Side-chain preferences of an antibody Fv modelled against a bacterial killer protein

The target was a bacterial killer protein, or possibly one domain of it. Its site consisted mainly of helical surface, where hydrophobic side chains lay among charged ones, together with a loop rich in glycine and serine and another bearing a tryptophan.

The target sequence was: MIKSFKHKGLRKFFETGSVSGIQPGHKQKLRIRLIALDTATCIEDMNTPGWRLHSLKGDRQGLWAIDVNRNWRIVFEFKDGNAYIVDYEDYH

The starting binder was an antibody Fv: VH: QVQLVQSGAEVKKPGASVKVSCKASGYTITDYILHWVRQAPGQGLEWMGRIEPDNGETKYAPRLQDRVTMTRDTSTSTVYMELSSLRSEDTAVYYCARTDRFVMKYWGQGTTVTVSS VL: DVVMTQSPLSLPVTLGQPASISCKSSQSLLFENVISFLNWFQQRPGQSPRRLIYWDSRLDSGVPDRFSGSGSGTDFTLKISRVEAEDVGVYYCMQNLQDHPTFGQGTRLEIK

Predicted starting complex, target first:
């Protein structure tokens, strides 16, 4: 289950359906990724082709990332079947 | 505890309008998308539209978009659905519903609207 | 619009026996080979609709585990392993892939 968010707009989208805090063109991809994350029981459940699941390094060690598109990703901590500090960021 | 309480039954003549209210308790109604769904006697469910919580933006079913208006009043935690130019085929039970995980979950008790000459 | 077609429209079942309801969509509801945008609702006589299953196979809270959902892309099934008297009602599938959700026409489950 998703237990906490870092990104306020992504939290609003998950909780309310409102797209005002996200890029509207990402709506479909974000819904699927959030539902998959909310129902995941292990990290391997997030290992979907095209999502490029990987762990982050350095100062962000202990976090996982999956792609939304070429420029955007979801970042989260995953522990004991739960997701924490779920974030949504532009990366290059 | 999430509750949606709708206004009472209405009897209308063809060509009139009806405005059904949906009052929320147990949460702030303007924080969640609210859908309207109707059901004609002996028929299935028909989605009418939805209203977005924080900006009042709406999306309507194409068949109804010329006759339906959805509004909200944040001060009373109430959403309204108004259907104009009523016809006999608009006789139905009208439901409001709130989403959870992007899918309708919490439903009002329904409001019967009867359109008869 | 995505057209949702249910079969059968009327389903008489003996108490304690299994029941199966089919739902077909006019286009695939599976996105990125991950999750189908297909949901199931129950409407008991005289009541508002009740969510049973959301996002293909996820059981809603308080729904008995004798209910299950499965499917692939365009073909979906709701199963009840052992029908009980309280299961009488109409069952609807709904797609939410598009901005305009659409419902199947409903399947009336009756005890014979």
């Amino acid at each position: 289950m998703i237990k906490s968010f870092k990104h306020k707009g992504l939290r609003k989208f998950f909780e309310t359906g409102s797209v005002s805090g996200i890029q509207p063109g990402h709506k479909q991809k974000l819904r699927i990724r959030l539902i998959a994350l909310d129902t995941a029981t292990c990290i391997e459940d997030m290992n979907t082709p095209g999502w490029r699941l990987h762990s982050l390094k350095g100062d962000r060690q202990g976090l996982w990332a999956i792609d939304v598109n070429r420029n955007w990703r979801i970042v989260f901590e995953f522990k004991d079947g739960n997701a924490y500090i779920v974030d949504y960021e532009d990366y290059h | 505890q999430v509750q949606l309480v709708q206004s009472g039954a209405e009897v209308k003549k063809p060509g009139a309008s009806v405005k059904v209210s949906c009052k929320a308790s147990g949460y702030t109604i303007t924080d969640y998308i609210l859908h309207w769904v109707r059901q004609a006697p002996g028929q299935g469910l028909e989605w009418m539209g939805r209203i977005e919580p924080d900006n009042g933006e709406t999306k309507y079913a194409p068949r109804l978009q010329d006759r339906v208006t959805m509004t909200r009043d944040t001060s009373t935690s109430t959403v309204y659905m108004e259907l104009s130019s009523l016809r006999s085929e608009d006789t139905a039970v009208y439901y409001c519903a709130r989403t959870d995980r992007f899918v309708m979950k919490y439903w009002g008790q329904g409001t019967t609207v009867t359109v008869s000459s | 619009d995505v057209v949702m077609t249910q079969s059968p429209l009327s389903l008489p079942v003996t108490l304690g026996q299994p029941a199966s309801i089919s739902c077909k969509s006019s286009q695939s509801l599976l996105f990125e080979n991950v999750i189908s945008f297909l949901n199931w609702f129950q409407q008991r006589p005289g009541q508002s609709p009740r969510r049973l299953i959301y996002w293909d196979s996820r059981l809603d809270s308080g729904v008995p585990d004798r209910f299950s959902g499965s499917g692939s892309g365009t073909d979906f099934t709701l199963k009840i392993s052992r029908v009980e008297a309280e299961d009488v009602g109409v069952y609807y599938c709904m797609q939410n892939l598009q901005d305009h959700p659409t419902f199947g026409q409903g399947t009336r489950l009756e005890i014979k």

All structures and outcomes described here were computed, and statements about binding express the predicted quality of an interface that was never tested by experiment. Binder residues are marked HC for the heavy chain or LC for the light chain, and unmarked residues belong to the target. Numbering runs sequentially along each chain, without an antibody numbering scheme. Each mutant was made from the running best, initially the starting Fv, and compared with it; substitutions were carried forward only where stated.

The first mutant, LC Glu32→Asp, shortened a CDR-L1 side chain that formed a salt bridge with Arg33 and a hydrogen bond to Trp51. It ranked worse. Aspartate kept the charge but only grazed these partners, which suggested that the carboxylate needed the extra methylene of glutamate to reach them.

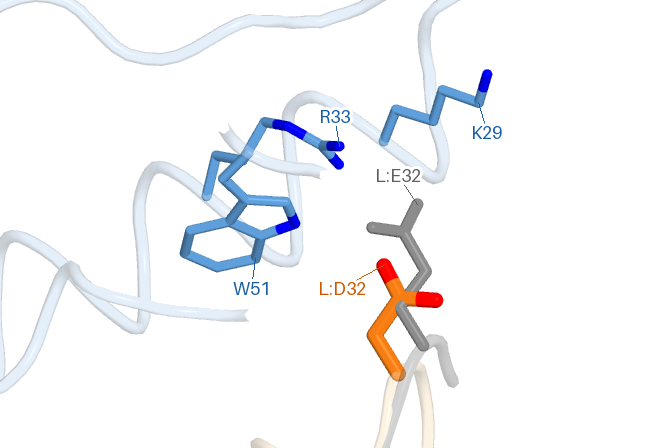
LC Glu32→Asp beside Lys29, Arg33 and Trp51, with the old side chain in gray, the new one in orange and target residues in blue. In every panel, a dashed line is a polar contact in that particular model; some don't hold up in repeat predictions, and the text doesn't count them.

LC Phe31→Trp enlarged the neighbouring ring, which lay against Gln28, Lys29 and Ile32. The substitution was expected to reduce affinity. Tryptophan retained only Ile32, and hydrogen bonds were lost between HC Ile33 and Thr16, HC Asp54 and Ser18, and LC Leu97 and Gln28. The bulky indole may have shifted the seating of the whole Fv.

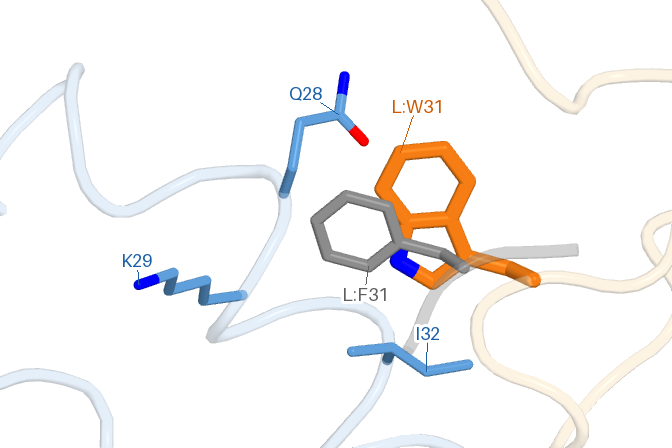
LC Phe31→Trp with Gln28, Lys29 and Ile32.

HC Arg101→Pro was combined with LC Phe37→Trp. The arginine, in CDR-H3, rested on Phe14 and Ile35 and paired with Asp38, while the CDR-L1 phenylalanine contacted Gln28, Arg31 and Ile32. This mutant ranked far worse, and it could not be placed reliably on the target. Proline might have distorted its loop, or tryptophan crowded the helix, but their effects could not be separated.

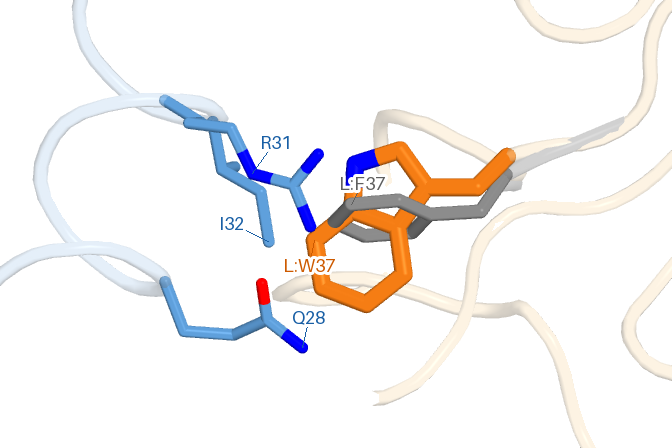
LC Phe37→Trp near Gln28, Arg31 and Ile32, with the mutant superimposed on the earlier pose.

In CDR-H2, HC Glu52→Asp shortened a residue in only marginal contact with Gly17, Ser18 and Val19. A large reduction in affinity was predicted. The aspartate hydrogen-bonded to Ser18, and HC Ile33 also came against that serine, but HC Asp54 lost its bond to it and the main-chain bond between HC Ile33 and Thr16 disappeared. The new contact seemed to come at the expense of the surrounding fit.

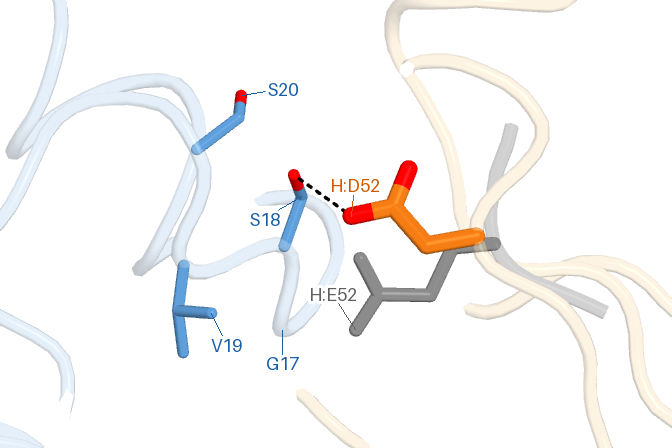
HC Glu52→Asp alongside Gly17, Ser18, Val19 and Ser20.

LC Phe31→Tyr added a hydroxyl to the ring facing Gln28, Lys29 and Ile32, and the accompanying LC Asn96→Met changed a CDR-L3 residue whose backbone bonded to Arg31. The ranking was essentially unchanged, and neither was retained. Both new residues reproduced the old contacts, although LC Phe37 drew away from Arg31. The tolerance was plausible, since tyrosine preserves the ring and a backbone bond need not depend on the side chain.

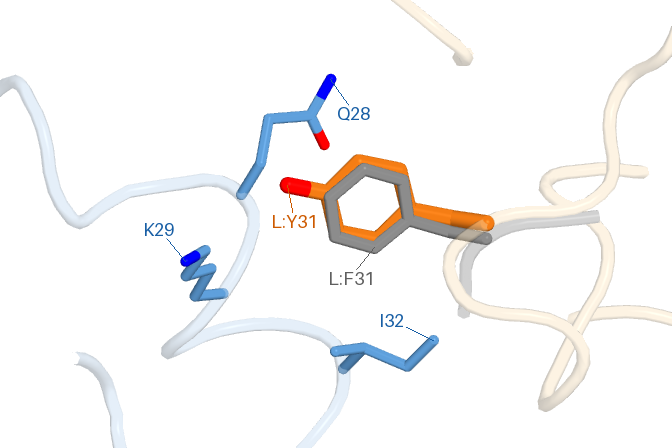
LC Phe31→Tyr next to Gln28, Lys29 and Ile32.

HC Asp54→Gly removed a CDR-H2 carboxylate that paired with Lys12 and hydrogen-bonded to Ser18 and Ser20. The result ranked far worse than the running best. Glycine made no lasting contact, and the bond between HC Ile33 and Thr16 was also lost. The acid probably anchored this edge of the interface, and the flexibility of glycine may have compounded its removal.

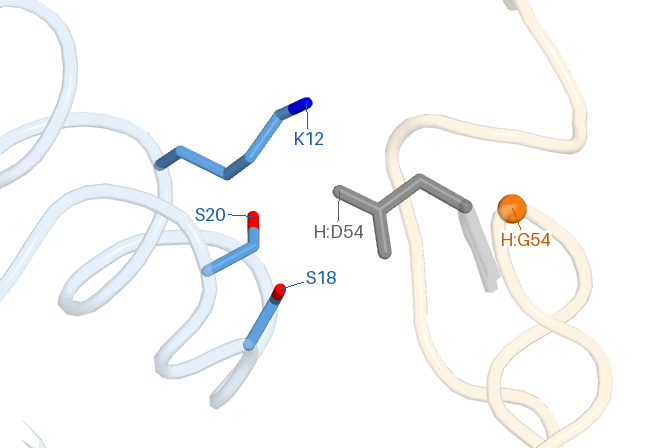
HC Asp54→Gly with Lys12, Ser18 and Ser20.

In CDR-L3, LC Asp99→Tyr put an aromatic ring in place of the salt-bridge partner of Lys27. Affinity was expected to fall. Tyrosine found no stable partner, and HC Asp54 lost its bond to Ser18. The simplest reading was that a neutral ring could not replace the attraction between opposite charges.

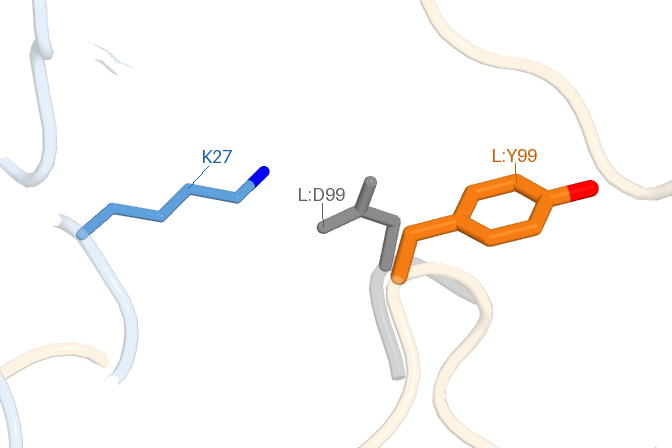
LC Asp99→Tyr and the target's Lys27.

Another mutant joined LC Trp55→Gln, at a CDR-L2 position lying against Ile35, with LC Leu97→Tyr, at a CDR-L3 position whose backbone bonded to Gln28. Together they ranked worse. Glutamine still touched Ile35, and the tyrosine backbone bonded to Arg31 as well as Gln28, so the contacts did not explain the decline. Loss of the broad indole surface was a possible cause, though neither substitution was tested alone.

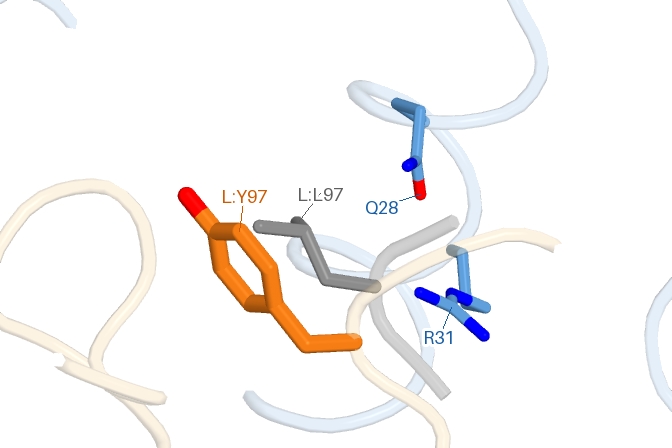
LC Leu97→Tyr beside Gln28 and Arg31.

HC Arg101→His placed a compact ring where arginine had met Phe14 and Ile35 and formed a salt bridge with Asp38. The mutant ranked better and became the running best. Histidine kept only the contact with Phe14, but LC Trp55 now reached Phe14 too, and LC Phe37 reached Ile35. Packing of LC Ile35 against Ala36 and LC Arg58 against Thr39 was lost, as was the bond from HC Asp54 to Ser18. The smaller residue may have let the light-chain aromatics settle onto the hydrophobic patch, outweighing the salt bridge.

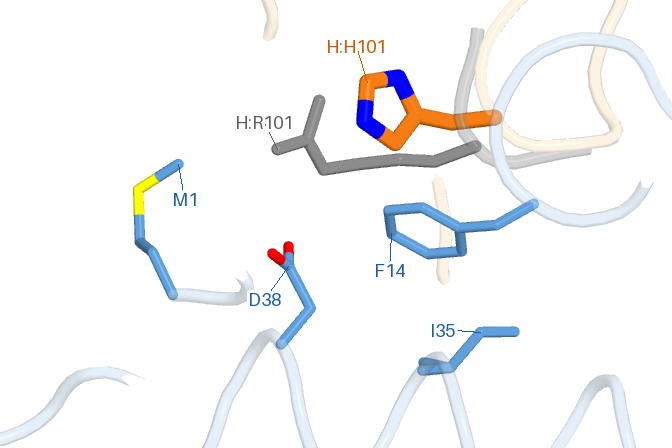
HC Arg101→His among Met1, Phe14, Ile35 and Asp38.

On this background, LC Trp55→His reduced the size of a ring that now spanned Phe14, Ile35 and Asp38. It was expected to reduce affinity sharply. Histidine reached only Ile35, LC Phe37 lost that residue, and hydrogen bonds from HC Glu52 to Val19 and LC Arg58 to Thr39 disappeared. New packing elsewhere, at Thr39 and Thr48, apparently could not compensate for poorer coverage of the hydrophobic patch.

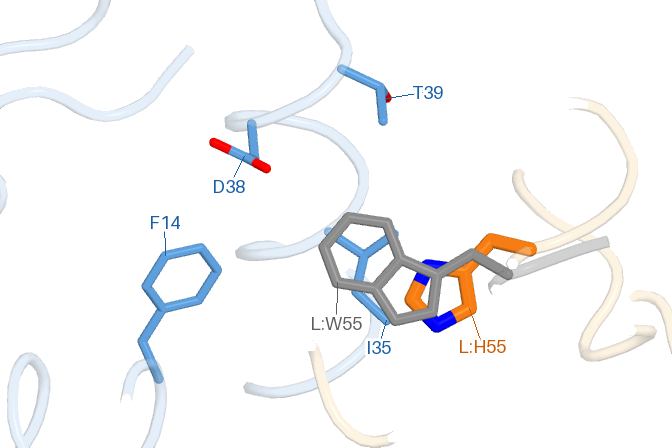
LC Trp55→His with Phe14, Ile35, Asp38 and Thr39.

LC Asp99→Pro exchanged the acid paired with Lys27 for a rigid, uncharged residue. This mutant ranked worse. Proline had no persistent contact with the target, and the other contacts were unchanged. As with tyrosine at this position, the missing salt bridge was the likely cause.

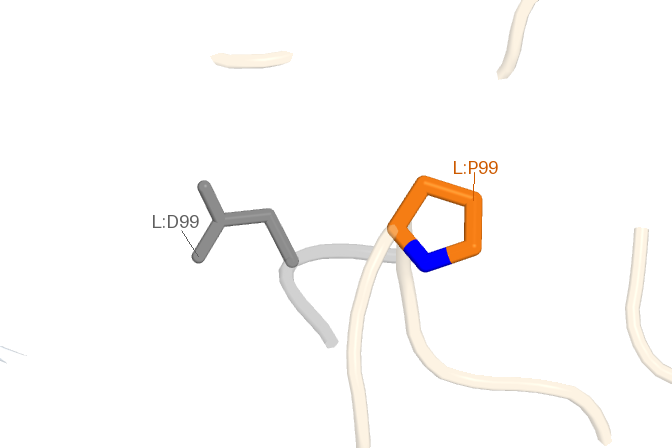
LC Asp99→Pro, with the earlier binder superimposed on the new pose and no target residue near enough to draw.

HC Thr99→Glu introduced a longer, acidic side chain at a CDR-H3 position that only brushed Thr16. It was expected to enhance affinity and was carried forward alongside HC His101. The glutamate itself scarcely touched Thr16 and Gly17, but a main-chain hydrogen bond appeared between HC His101 and Glu15. The benefit therefore seemed indirect, perhaps arising from a loop conformation that presented the backbone more favourably.

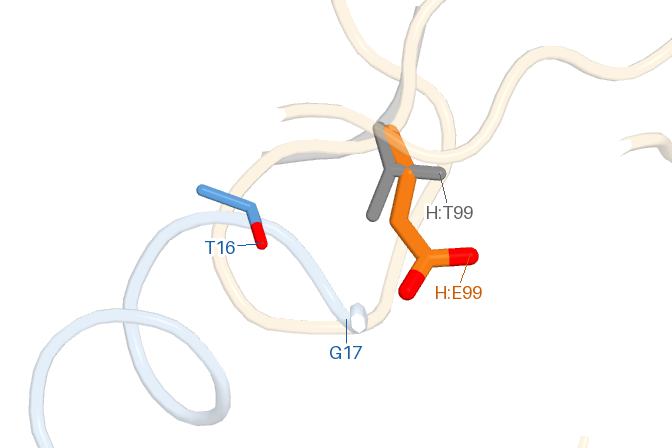
HC Thr99→Glu near Thr16 and Gly17.

LC Leu59→Arg added a positive charge at a CDR-L2 position with no regular contact with the target. The ranking hardly moved, and the running best was kept. Arginine likewise made no stable contact, which probably explained the indifference. The bond from HC Glu52 to the Val19 backbone was lost without evident cost.

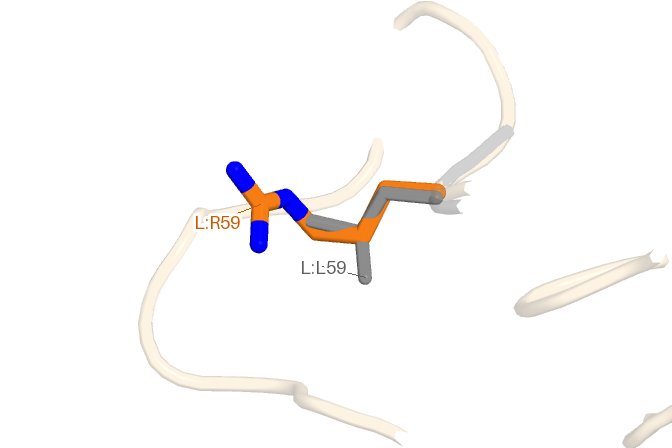
LC Leu59→Arg, with no target residue close enough to be shown.

HC Glu52→Asp and HC Asp54→Glu swapped the lengths of the CDR-H2 acids. The original glutamate lay against Ser18 and bonded to it and to the Val19 backbone, while the aspartate engaged Lys12 and Ser20. Predicted affinity stayed about level, and the pair was not adopted. HC Glu54 preserved the salt bridge with Lys12, but the hydrogen bonds of both positions were lost, and HC Phe102 left Gly17. Since HC Glu52→Asp alone had been very costly, either the longer neighbouring acid or the remodelled CDR-H3 may have cushioned it.

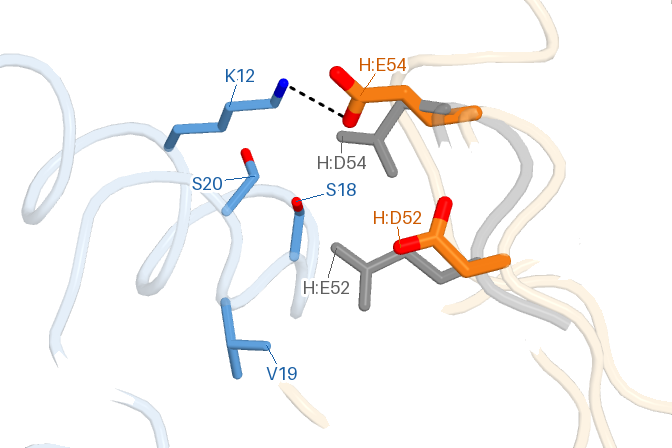
HC Glu52→Asp and HC Asp54→Glu with Lys12, Ser18, Val19 and Ser20.

LC Asp99→Tyr was then made in the presence of HC Glu99 and HC His101, where the aspartate still paired with Lys27. It again ranked worse. Tyrosine held no contact, and nothing else changed, strengthening the inference that the charge pair mattered in its own right.

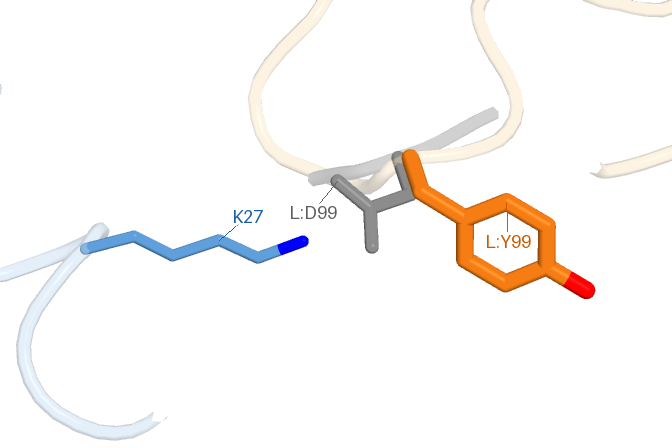
LC Asp99→Tyr shown with Lys27.

LC Glu32→Phe replaced the polar partner of Arg33 and Trp51 with a hydrophobic ring. The expected loss of affinity was large. Phenylalanine lay against Ile32, Thr48 and Trp51, but the polar bonds were gone, LC Val34 lost Trp51, and LC Ile35 lost Ile32. The ring seemed to compete for surface that its neighbours already covered. Taken with the aspartate mutant, this suggested a need for both charge and reach.

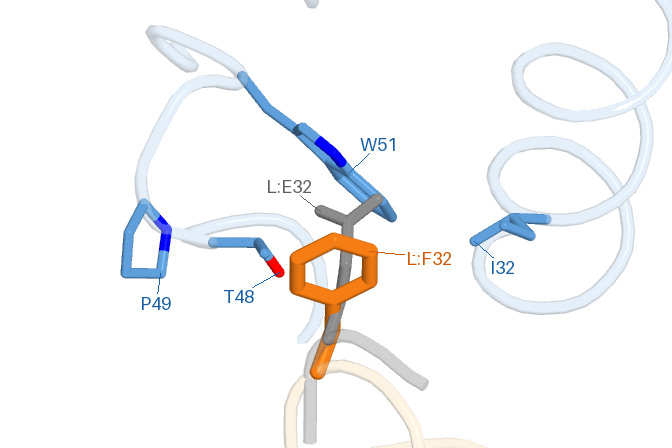
LC Glu32→Phe near Ile32, Thr48, Pro49 and Trp51, with the earlier binder superimposed on the new pose.

LC Trp55→Tyr set a phenol in place of the indole covering Phe14, Ile35 and Asp38. The mutant ranked far worse. Like histidine, tyrosine touched only Ile35; in addition, HC Glu52 disengaged from Ser18 and HC His101 lost its bond to Glu15. Aromatic character alone appeared insufficient, and the full breadth of tryptophan was probably needed to span the patch.

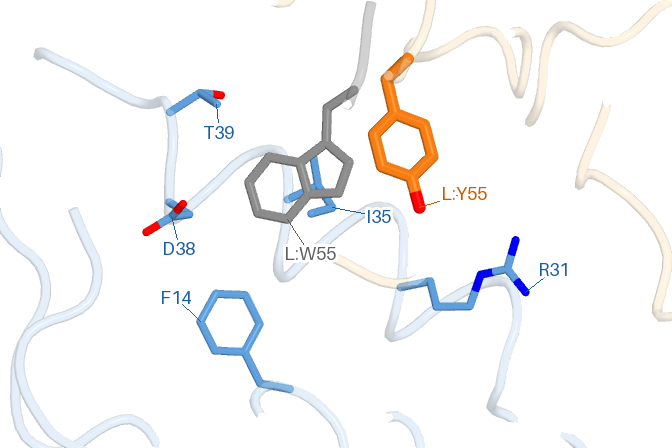
LC Trp55→Tyr among Phe14, Arg31, Ile35, Asp38 and Thr39.

LC Phe31→Gln was paired with LC Pro101→Trp. The phenylalanine at this stage touched Gln28 and Ile32, whereas the CDR-L3 proline had no sustained contact with the target. The combination ranked better and became the running best. Glutamine retained Ile32, and tryptophan made no lasting contact. Nearby, LC Glu32 gained Ile32 and LC Ile35 regained Ala36, while LC Val34 left Ile32 and HC Phe102 left Gly17. These small exchanges did not clearly explain the gain. A resettling of the light-chain loops was possible, but neither substitution could be credited alone.

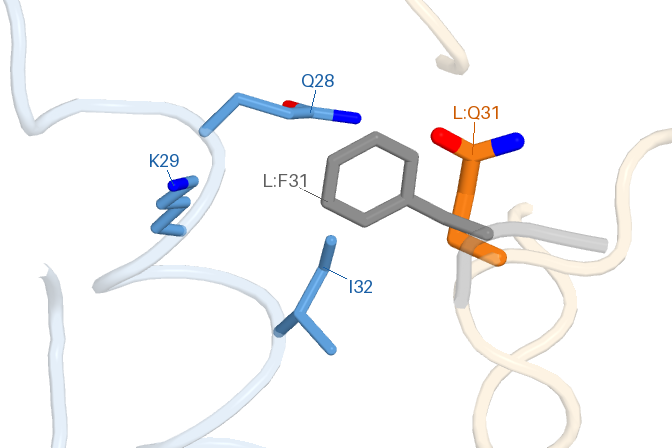
LC Phe31→Gln beside Gln28, Lys29 and Ile32.

The best design overall thus carried HC Thr99→Glu, HC Arg101→His, LC Phe31→Gln and LC Pro101→Trp. It ranked far better than the starting Fv, and its interface was predicted with confidence.

Its sequence was: VH: QVQLVQSGAEVKKPGASVKVSCKASGYTITDYILHWVRQAPGQGLEWMGRIEPDNGETKYAPRLQDRVTMTRDTSTSTVYMELSSLRSEDTAVYYCAREDHFVMKYWGQGTTVTVSS VL: DVVMTQSPLSLPVTLGQPASISCKSSQSLLQENVISFLNWFQQRPGQSPRRLIYWDSRLDSGVPDRFSGSGSGTDFTLKISRVEAEDVGVYYCMQNLQDHWTFGQGTRLEIK

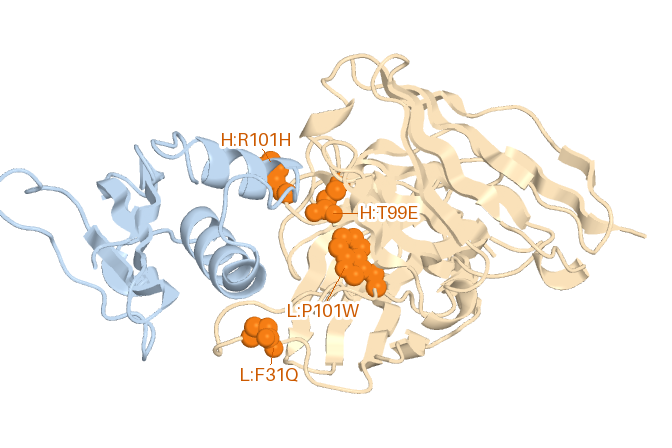
The whole final complex, with the target in pale blue, the binder in pale orange and side chains that differ from the start as orange spheres.

Taken together, the predictions favoured an aromatic centre bordered by well-placed acids. The hydrophobic surface around Phe14, Ile32 and Ile35 was covered by LC Trp55, LC Phe37, LC Ile35 and HC Phe102. Of these, only LC Trp55 was varied alone, and it was strongly preferred to smaller rings. Around this centre, the models favoured a long acid at LC 32 for Arg33 and Trp51, an acid at HC 54 for Lys12, and aspartate at LC 99 for Lys27, with glutamate the safer choice at HC 52 beside Ser18. In CDR-H3 they preferred a compact histidine at HC 101 and glutamate at HC 99, a combination under which a main-chain bond to Glu15 joined that of HC Ile33 to Thr16. Glutamine at LC 31 and tryptophan at LC 101 were supported only as a pair.

The predictions argued against removing the salt-bridging acids, shortening LC Glu32, shortening HC Glu52 on its own, shrinking LC Trp55, placing tryptophan at LC 31, or combining proline at HC 101 with tryptophan at LC 37. New contacts made by a substituted residue were a poor guide to the outcome, since the favoured mutants gained their firm contacts through other residues of the interface.